Q: The target is a DNA packaging protein, with this sequence: MSISSLKTTVTDEELTSVRNFCKLDEGVEDELLRVWLLAARRNVMGEVGEQIDDFYDDNPVFQQAVWIEVFNHFNNRTTTSTAFLSYNRIERDDINSLKDDYRYALEQQQLKEATNDGA

The starting design is a 63-residue minibinder: SLLEFHRKLIIINSLMKDQNNPEKIEEAMRRAKELLAKTSEPFQRKVLEHILKRIKRIYKRLQ

A model of the two together, with the target as the first chain:
């Protein structure tokens, strides 16, 4: 999916998957979940980078960081402090890993452009 | 199970913070392989496979 699509579009399949991940058993409406999922994607991509259109394709670490952020919106008041800290630690670790990978991808893109510039 | 998975993942991620320490990177790889062998949930497996690829890349760089 493109960066533009990730900012605007959530599939029904992903809504089902994030419900299962977050264990939402209280009638949380699809439209509310869609809003928070899109917001979480924007937050994560904003921290990592948005200059490489396919960077987030097939990236389960990105999905986990996003879904944990969604979990925090719906469960932060009912989750114990220990469980909440574990999820926040995982999300932070995921974002830092994505930043490392993004920097590497940006460097590879720059090397490719430098090579082509010699034509 | 989900909480146990995340606790083990935190240990792996902590070892990987020192990317220039080959002993810690080797231990992270061992733990990630062990956790993957015990993990059947498809999404958790995808996350571990991605992390293991990253660990292997860091380890190659240290060689």
């Amino acid at each position: 999916m493109s960066i533009s699509s990730l900012k605007t579009t959530v599939t029904d399949e992903e809504l089902t998957s994030v419900r299962n991940f977050c264990k939402l058993d209280e009638g949380v409406e699809d439209e509310l979940l869609r809003v928070w999922l899109l917001a979480a994607r924007r937050n994560v991509m904003g921290e990592v980078g948005e200059q490489i259109d396919d960077f987030y394709d097939d990236n389960p670490v990105f999905q986990q960081a996003v879904w944990i952020e969604v979990f925090n919106h719906f469960n932060n008041r009912t989750t114990t402090s220990t469980a909440f800290l574990s999820y926040n630690r995982i999300e932070r670790d995921d974002i830092n890993s994505l930043k490392d990978d993004y920097r590497y991808a940006l460097e590879q893109q720059q090397l490719k452009e430098a090579t082509n510039d010699g034509a | 199970s989900l909480l146990e998975f995340h606790r083990k993942l935190i240990i792996i991620n902590s070892l990987m913070k020192d990317q220039n320490n080959p002993e810690k990177i080797e231990e992270a790889m061992r733990r990630a392989k062990e956790l993957l062998a015990k993990t059947s949930e498809p999404f958790q497996r995808k996350v571990l496979e991605h992390i293991l690829k990253r660990i292997k890349r860091i380890y190659k760089r240290l060689q």

Where do they meet?

A: Binder helix 1 lies against the target's Ser86, Tyr87, Arg89, Ile90 and Asp93. Helix 3 covers a patch around target Phe21, Pro60, Gln64 and Trp67, and reaches the acidic pair Asp100 and Asp101. All structures and binding outcomes here come from computation, not measurement.

Q: The first trial makes L2V, L3I and I10V in helix 1. Binder Leu2 and Leu3 only graze the target, while Ile10 rests against target Ser86, Arg89 and Ile90. What happens?

A: It ranks lower, so the starting design stays. Val10 keeps target Arg89 and Ile90 but loses Ser86. The shorter side chain may fill this spot less well, though the other replacements could contribute.

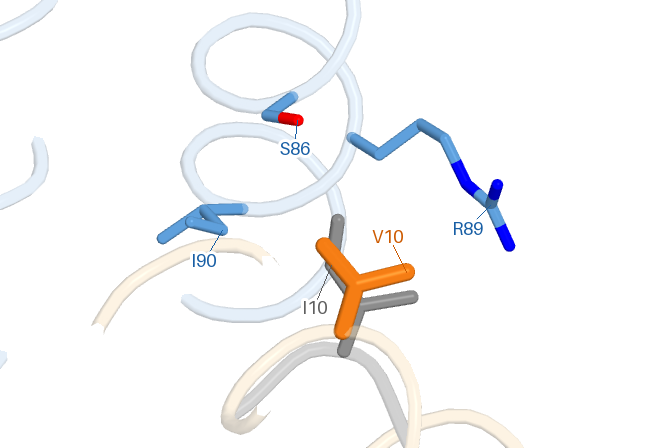
I10V, with the old side chain gray, the new one orange, and target Ser86, Arg89 and Ile90 blue. In every panel, a dashed line is a polar contact in that particular model; the text counts only contacts that most of the models share.

Q: What about L3R, K17E and H50E? Leu3 brushes target Ser86, Lys17 sits near the similarly charged target Arg89, and His50, in helix 3, leans on target Pro60 and Val61.

A: This is a far poorer predicted binder, with no reliable placement on the target. Glutamate at 17 should relieve repulsion, but any benefit may be outweighed by putting a charge against the nonpolar proline and valine.

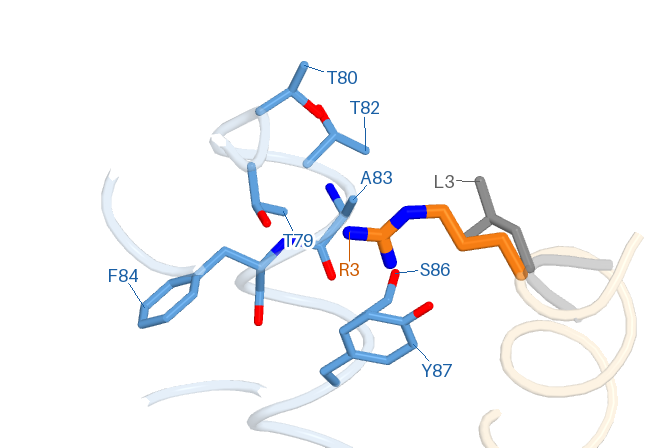
L3R, overlaid on the earlier pose, near target Ala83, Ser86 and Tyr87.

Q: Next come L3V, N13R and F43V. Leu3 is peripheral, Asn13 hydrogen-bonds to target Asp93, and Phe43 nestles against target Phe21, Gln63, Gln64 and Trp67. How do they fare?

A: They are predicted to be strongly deleterious, and no dependable complex emerges. Valine probably cannot cover the patch that the phenyl ring spans, and arginine may be too long for the asparagine's place.

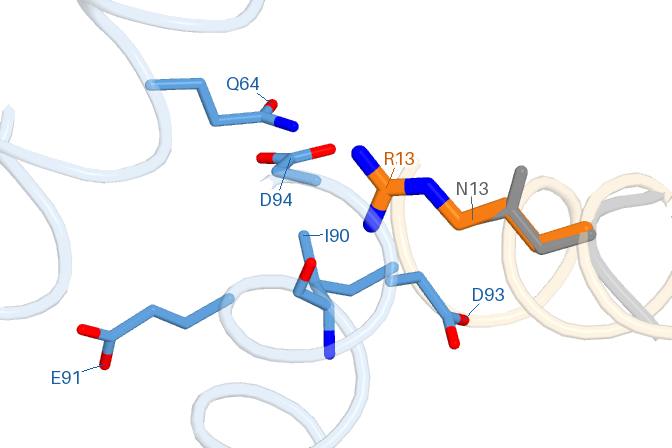
N13R, superimposed on the earlier pose, with target Ile90, Asp93 and Asp94.

Q: And N13K, V47L and R54Y? Asn13 pairs with target Asp93, and Val47 touches target Pro60 and Gln64. Arg54, further along helix 3, hydrogen-bonds to target Ser97 and forms salt bridges with Asp100 and Asp101.

A: The variant ranks far below the start, and its position is uncertain. Tyrosine cannot supply the positive charge that the acidic pair favors, which is one plausible cause.

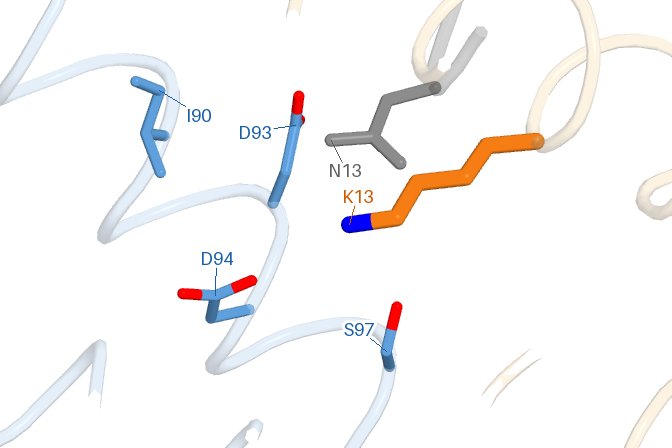
N13K beside target Ile90, Asp93, Asp94 and Ser97.

Q: K46Q, V47N and R54K all fall in helix 3, where Lys46 and Val47 meet target Pro60 and Arg54 meets the acidic pair. What is the result?

A: Predicted binding is much poorer, without a settled pose. Asparagine puts a polar group where valine offers nonpolar packing. Lysine keeps the charge at 54, but may not reproduce the hydrogen bonds of arginine's broad guanidinium group.

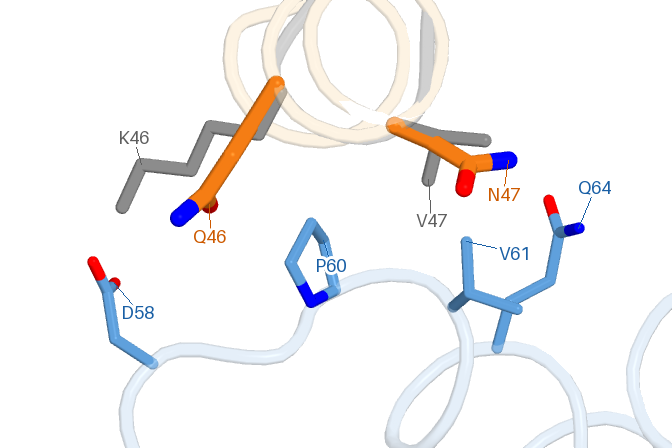
V47N and K46Q, laid over the earlier pose, near target Pro60, Val61 and Gln64.

Q: How about S14R, F43Y and R54H? Ser14 skims target Arg89, Phe43 occupies the patch by target Trp67, and Arg54 bridges to the aspartates.

A: That combination ranks far lower, leaving no trustworthy contacts to inspect. Each replacement has a possible cost: arginine at 14 approaches another positive charge, tyrosine adds a hydroxyl to accommodate, and histidine is short and mostly neutral.

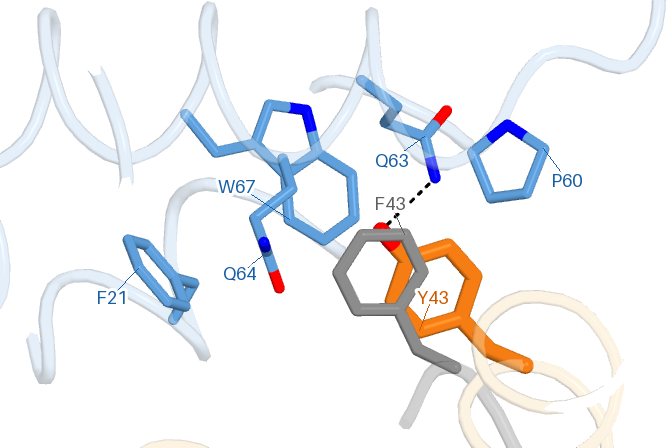
F43Y among target Phe21, Pro60, Gln63, Gln64 and Trp67.

Q: Another trial combines K46L, H50I and R54N. Lys46 and His50 both lie against target Pro60, and Arg54 reaches target Ser97, Asp100 and Asp101. What follows?

A: A much poorer predicted binder, with no clear docking position. Greasier side chains around the proline apparently do not make up for the lost charge at 54, and they may fit badly themselves.

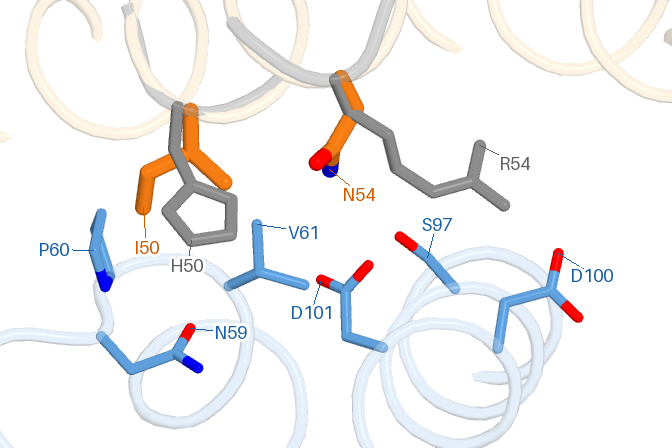
H50I and R54N, overlaid on the earlier pose, with target Pro60, Val61, Asp100 and Asp101.

Q: What of L2M, I10Y and R54N? Leu2 lightly touches target Phe21 and Tyr87, Ile10 sits against target Ser86, Arg89 and Ile90, and Arg54 holds its salt bridges.

A: The set is predicted to be highly deleterious, and the pose is unresolved. Tyrosine may be too bulky at 10, but removing the arginine could also account for the result.

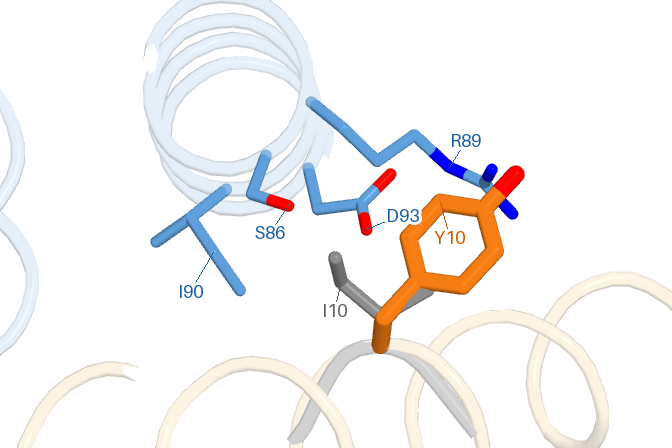
I10Y, placed on the earlier pose, beside target Ser86, Arg89, Ile90 and Asp93.

Q: Now take N13M, H50N and R57F. Asn13 bonds to target Asp93, His50 covers target Pro60 and Val61, and Arg57 forms a salt bridge with target Asp101. Where does this rank?

A: Far below the starting design, with no convincing complex. Methionine and phenylalanine cannot replace the polar interactions with the two aspartates, which may explain the drop.

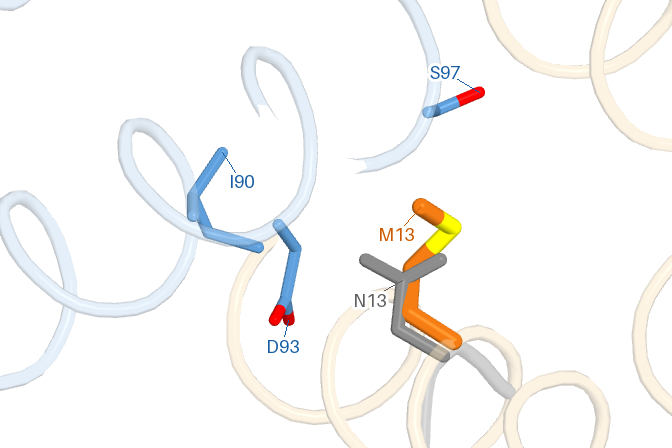
N13M, superimposed on the earlier pose, near target Ile90, Asp93 and Ser97.

Q: What happens with H6F, H50Q and K60A? His6, in helix 1, contacts target Tyr87 and Ile90, and His50 contacts target Pro60 and Val61. The binder's Lys60 has no consistent partner.

A: This is a far better predicted binder and becomes the best design so far. Phe6 keeps the histidine's neighbors and adds target Gln64 and Ile68. Gln50 preserves the packing and gains a hydrogen bond to target Asn59, while Ala60 makes no lasting contact. Elsewhere, Leu2 settles against target Phe21 and Arg57 against target Tyr104, although Arg54 loses its bridge to target Asp101. Both the more hydrophobic ring and the new hydrogen bond plausibly help, but their effects cannot be separated.

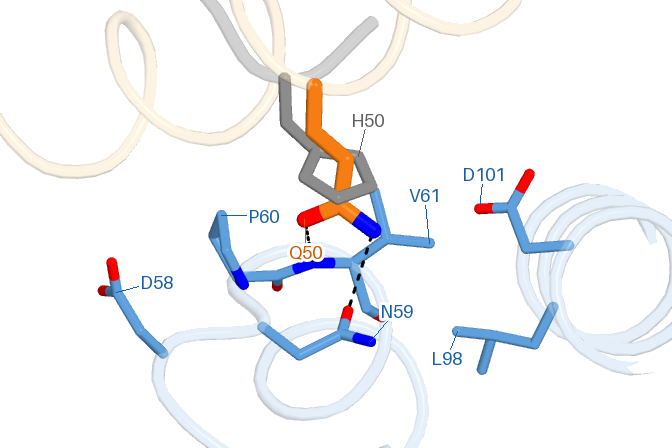
H50Q with target Asn59, Pro60 and Val61.

Q: Building on that design, what do L3F, F6L and R54K do? Leu3 now rests on target Ala83, Phe6 reaches target Ile68 and Ile90, and Arg54 lies along target Ser97 and pairs with Asp100.

A: They rank far lower, and the binder has no reliable placement. Leucine is hydrophobic but lacks a flat ring, so shape may matter at 6. Lysine at 54 is again a suspect too.

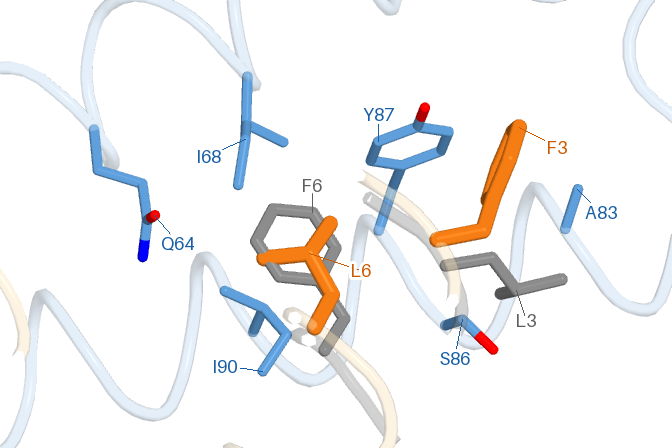
F6L and L3F amid target Gln64, Ile68, Ala83, Tyr87 and Ile90.

Q: And L3F with N13Y and R54H? The old residues touch target Ala83, Asp93 and Asp100, respectively.

A: The predicted effect is strongly deleterious, with no well-defined pose. Rings at 13 and 54 probably cannot reproduce the original interactions with the aspartates. The effect of Phe3 alone remains unknown.

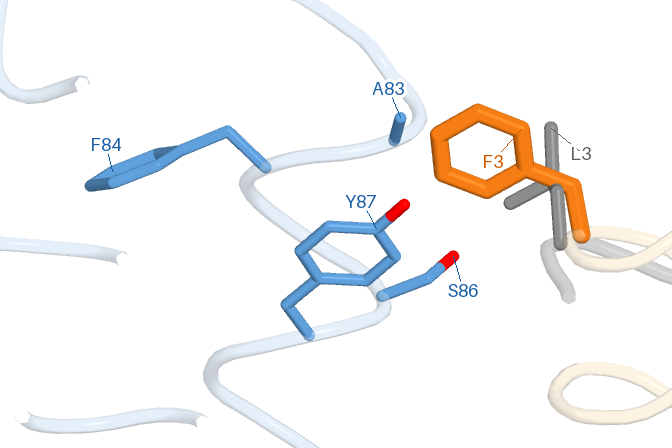
L3F, laid over the earlier pose, near target Ala83, Phe84, Ser86 and Tyr87.

Q: Next are N13Q and two loop replacements, Q19P and E41D. Asn13 hydrogen-bonds to target Asp93, Gln19 just grazes target Asp100, and Glu41 has no regular contact. How does it go?

A: It ranks far below the best design so far. Gln13 still touches target Asp93 but loses the hydrogen bond, and neither new loop residue engages the target. Salt bridges appear from Lys17 to target Asp93 and from Arg54 to target Asp101, so the contacts do not fully explain the drop. Asparagine's exact length may matter, or proline may strain the loop.

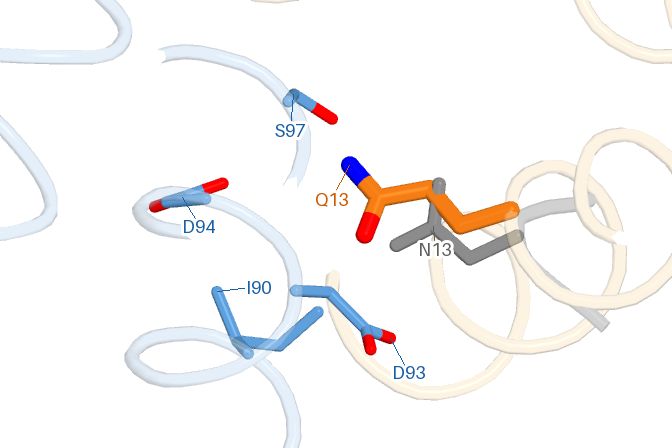
N13Q beside target Ile90, Asp93, Asp94 and Ser97.

Q: What about I10V, Q19M and R57V? Ile10 lies against target Ser86, Arg89 and Ile90, Gln19 is marginal, and Arg57 meets target Asp101 and Tyr104.

A: The result is a much poorer predicted binder whose position is unclear. Both valines shorten contacting side chains, probably sacrificing packing at 10 and the salt bridge at 57.

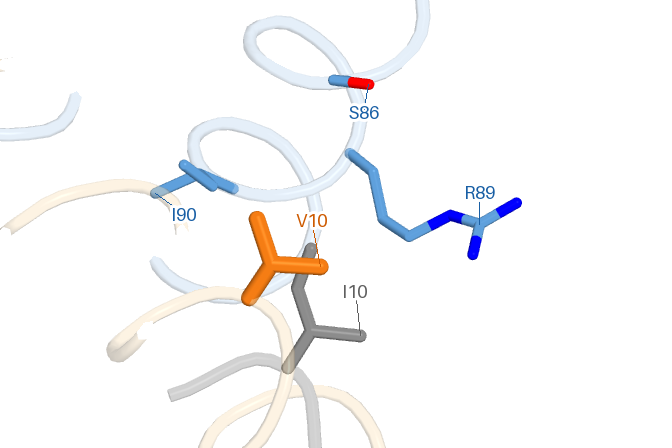
I10V against target Ser86, Arg89 and Ile90.

Q: Consider F43I, K46R and R57K. Phe43 spans target Pro60, Gln63, Gln64 and Trp67, Lys46 touches target Pro60, and Arg57 pairs with target Asp101. What is predicted?

A: A large fall in rank, without a dependable complex. The charges are preserved, which points toward shape. Like valine earlier, isoleucine may be a poor substitute for the broad ring at 43.

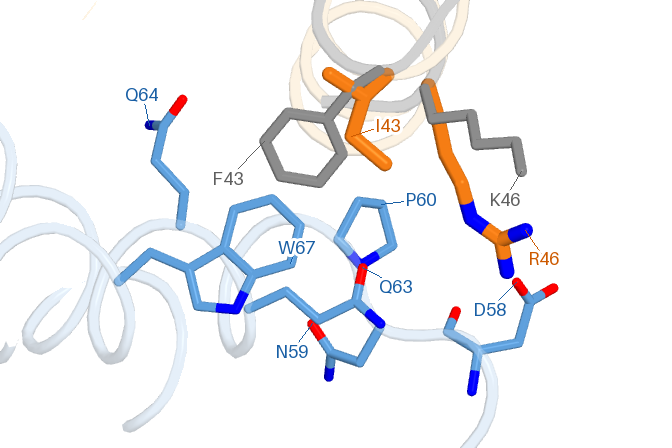
F43I and K46R, overlaid on the earlier pose, with target Pro60, Gln63, Gln64 and Trp67.

Q: How do L2Q, S14E and R30K fare? Leu2 leans on target Phe21, Ser14 now hydrogen-bonds to target Arg89, and Arg30, in helix 2, has no stable target contact.

A: They are predicted to be beneficial, and all three carry forward. Gln2 lies against target Phe21 and Tyr87, hydrogen-bonding to Tyr87 and to the backbone of Phe21. Glu14 forms a salt bridge with target Arg89, while Lys30 stays out of the interface. Phe6 also gains target Phe21, and Arg57 loses target Tyr104. The new polar pairings are the likely source of the gain, though neither is tested alone.

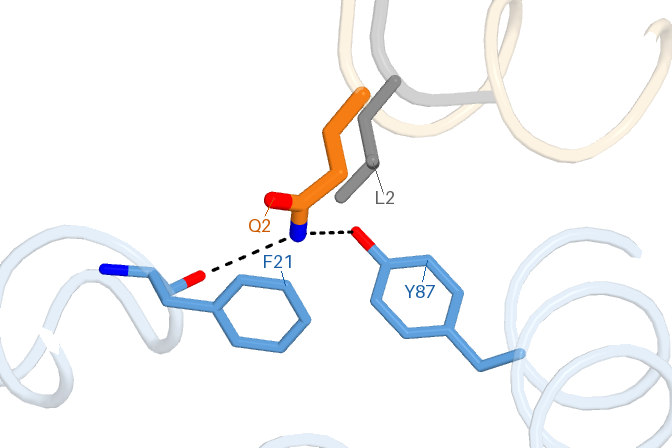
L2Q with target Phe21 and Tyr87.

Q: From there, what about F6N, K17Q and R54M? Phe6 is surrounded by target Phe21, Gln64, Ile68, Tyr87 and Ile90. Lys17 remains near target Arg89, and Arg54 bridges to target Asp100 and Asp101.

A: This ranks far lower and yields no credible pose. Giving up both the ring and the salt bridges probably costs more than easing the repulsion at 17 could return.

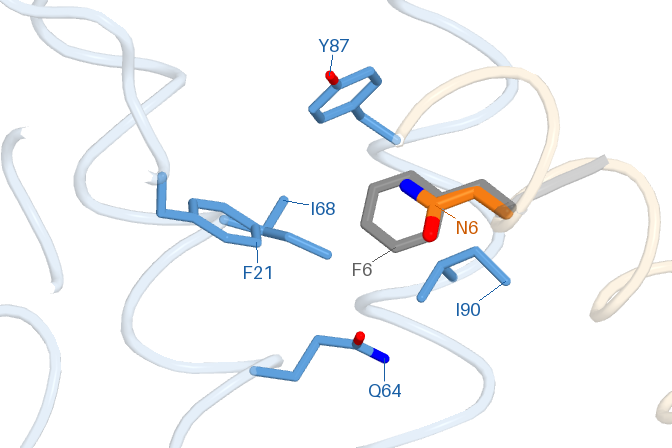
F6N, placed on the earlier pose, among target Phe21, Gln64, Ile68, Tyr87 and Ile90.

Q: Which design is best overall?

A: The one carrying L2Q, H6F, S14E, R30K, H50Q and K60A. It is a far better predicted binder than the start, with a confidently modelled interface. Its sequence is: SQLEFFRKLIIINELMKDQNNPEKIEEAMKRAKELLAKTSEPFQRKVLEQILKRIKRIYARLQ

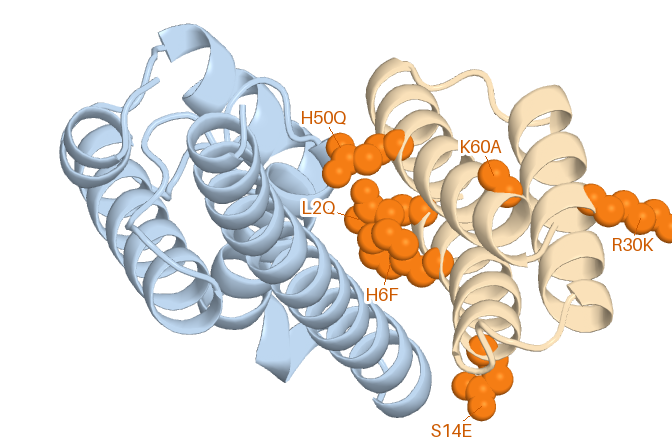
The final complex, with the target pale blue, the binder pale orange, and side chains that differ from the start as orange spheres.

Q: What does this target want from a binder?

A: On helix 1, the predictions favor a hydrophobic ring at 6, with Leu9 and Ile10 joining it around target Ile90. Matched polar groups flank that core: Gln2 for target Phe21 and Tyr87, the short amide of Asn13 for target Asp93, and Glu14 for target Arg89.

On helix 3, they favor Phe43 by target Trp67, Lys46 and Val47 against target Pro60, Gln50 within reach of target Asn59, and Arg54 facing target Asp100 and Asp101.

They disfavor designs that shrink the side chains at 6, 10 or 43, put tyrosine at 10 or 43, or replace Asn13 or Arg54, even with close chemical relatives. Because every trial changes several residues together, these preferences are inferences from combinations.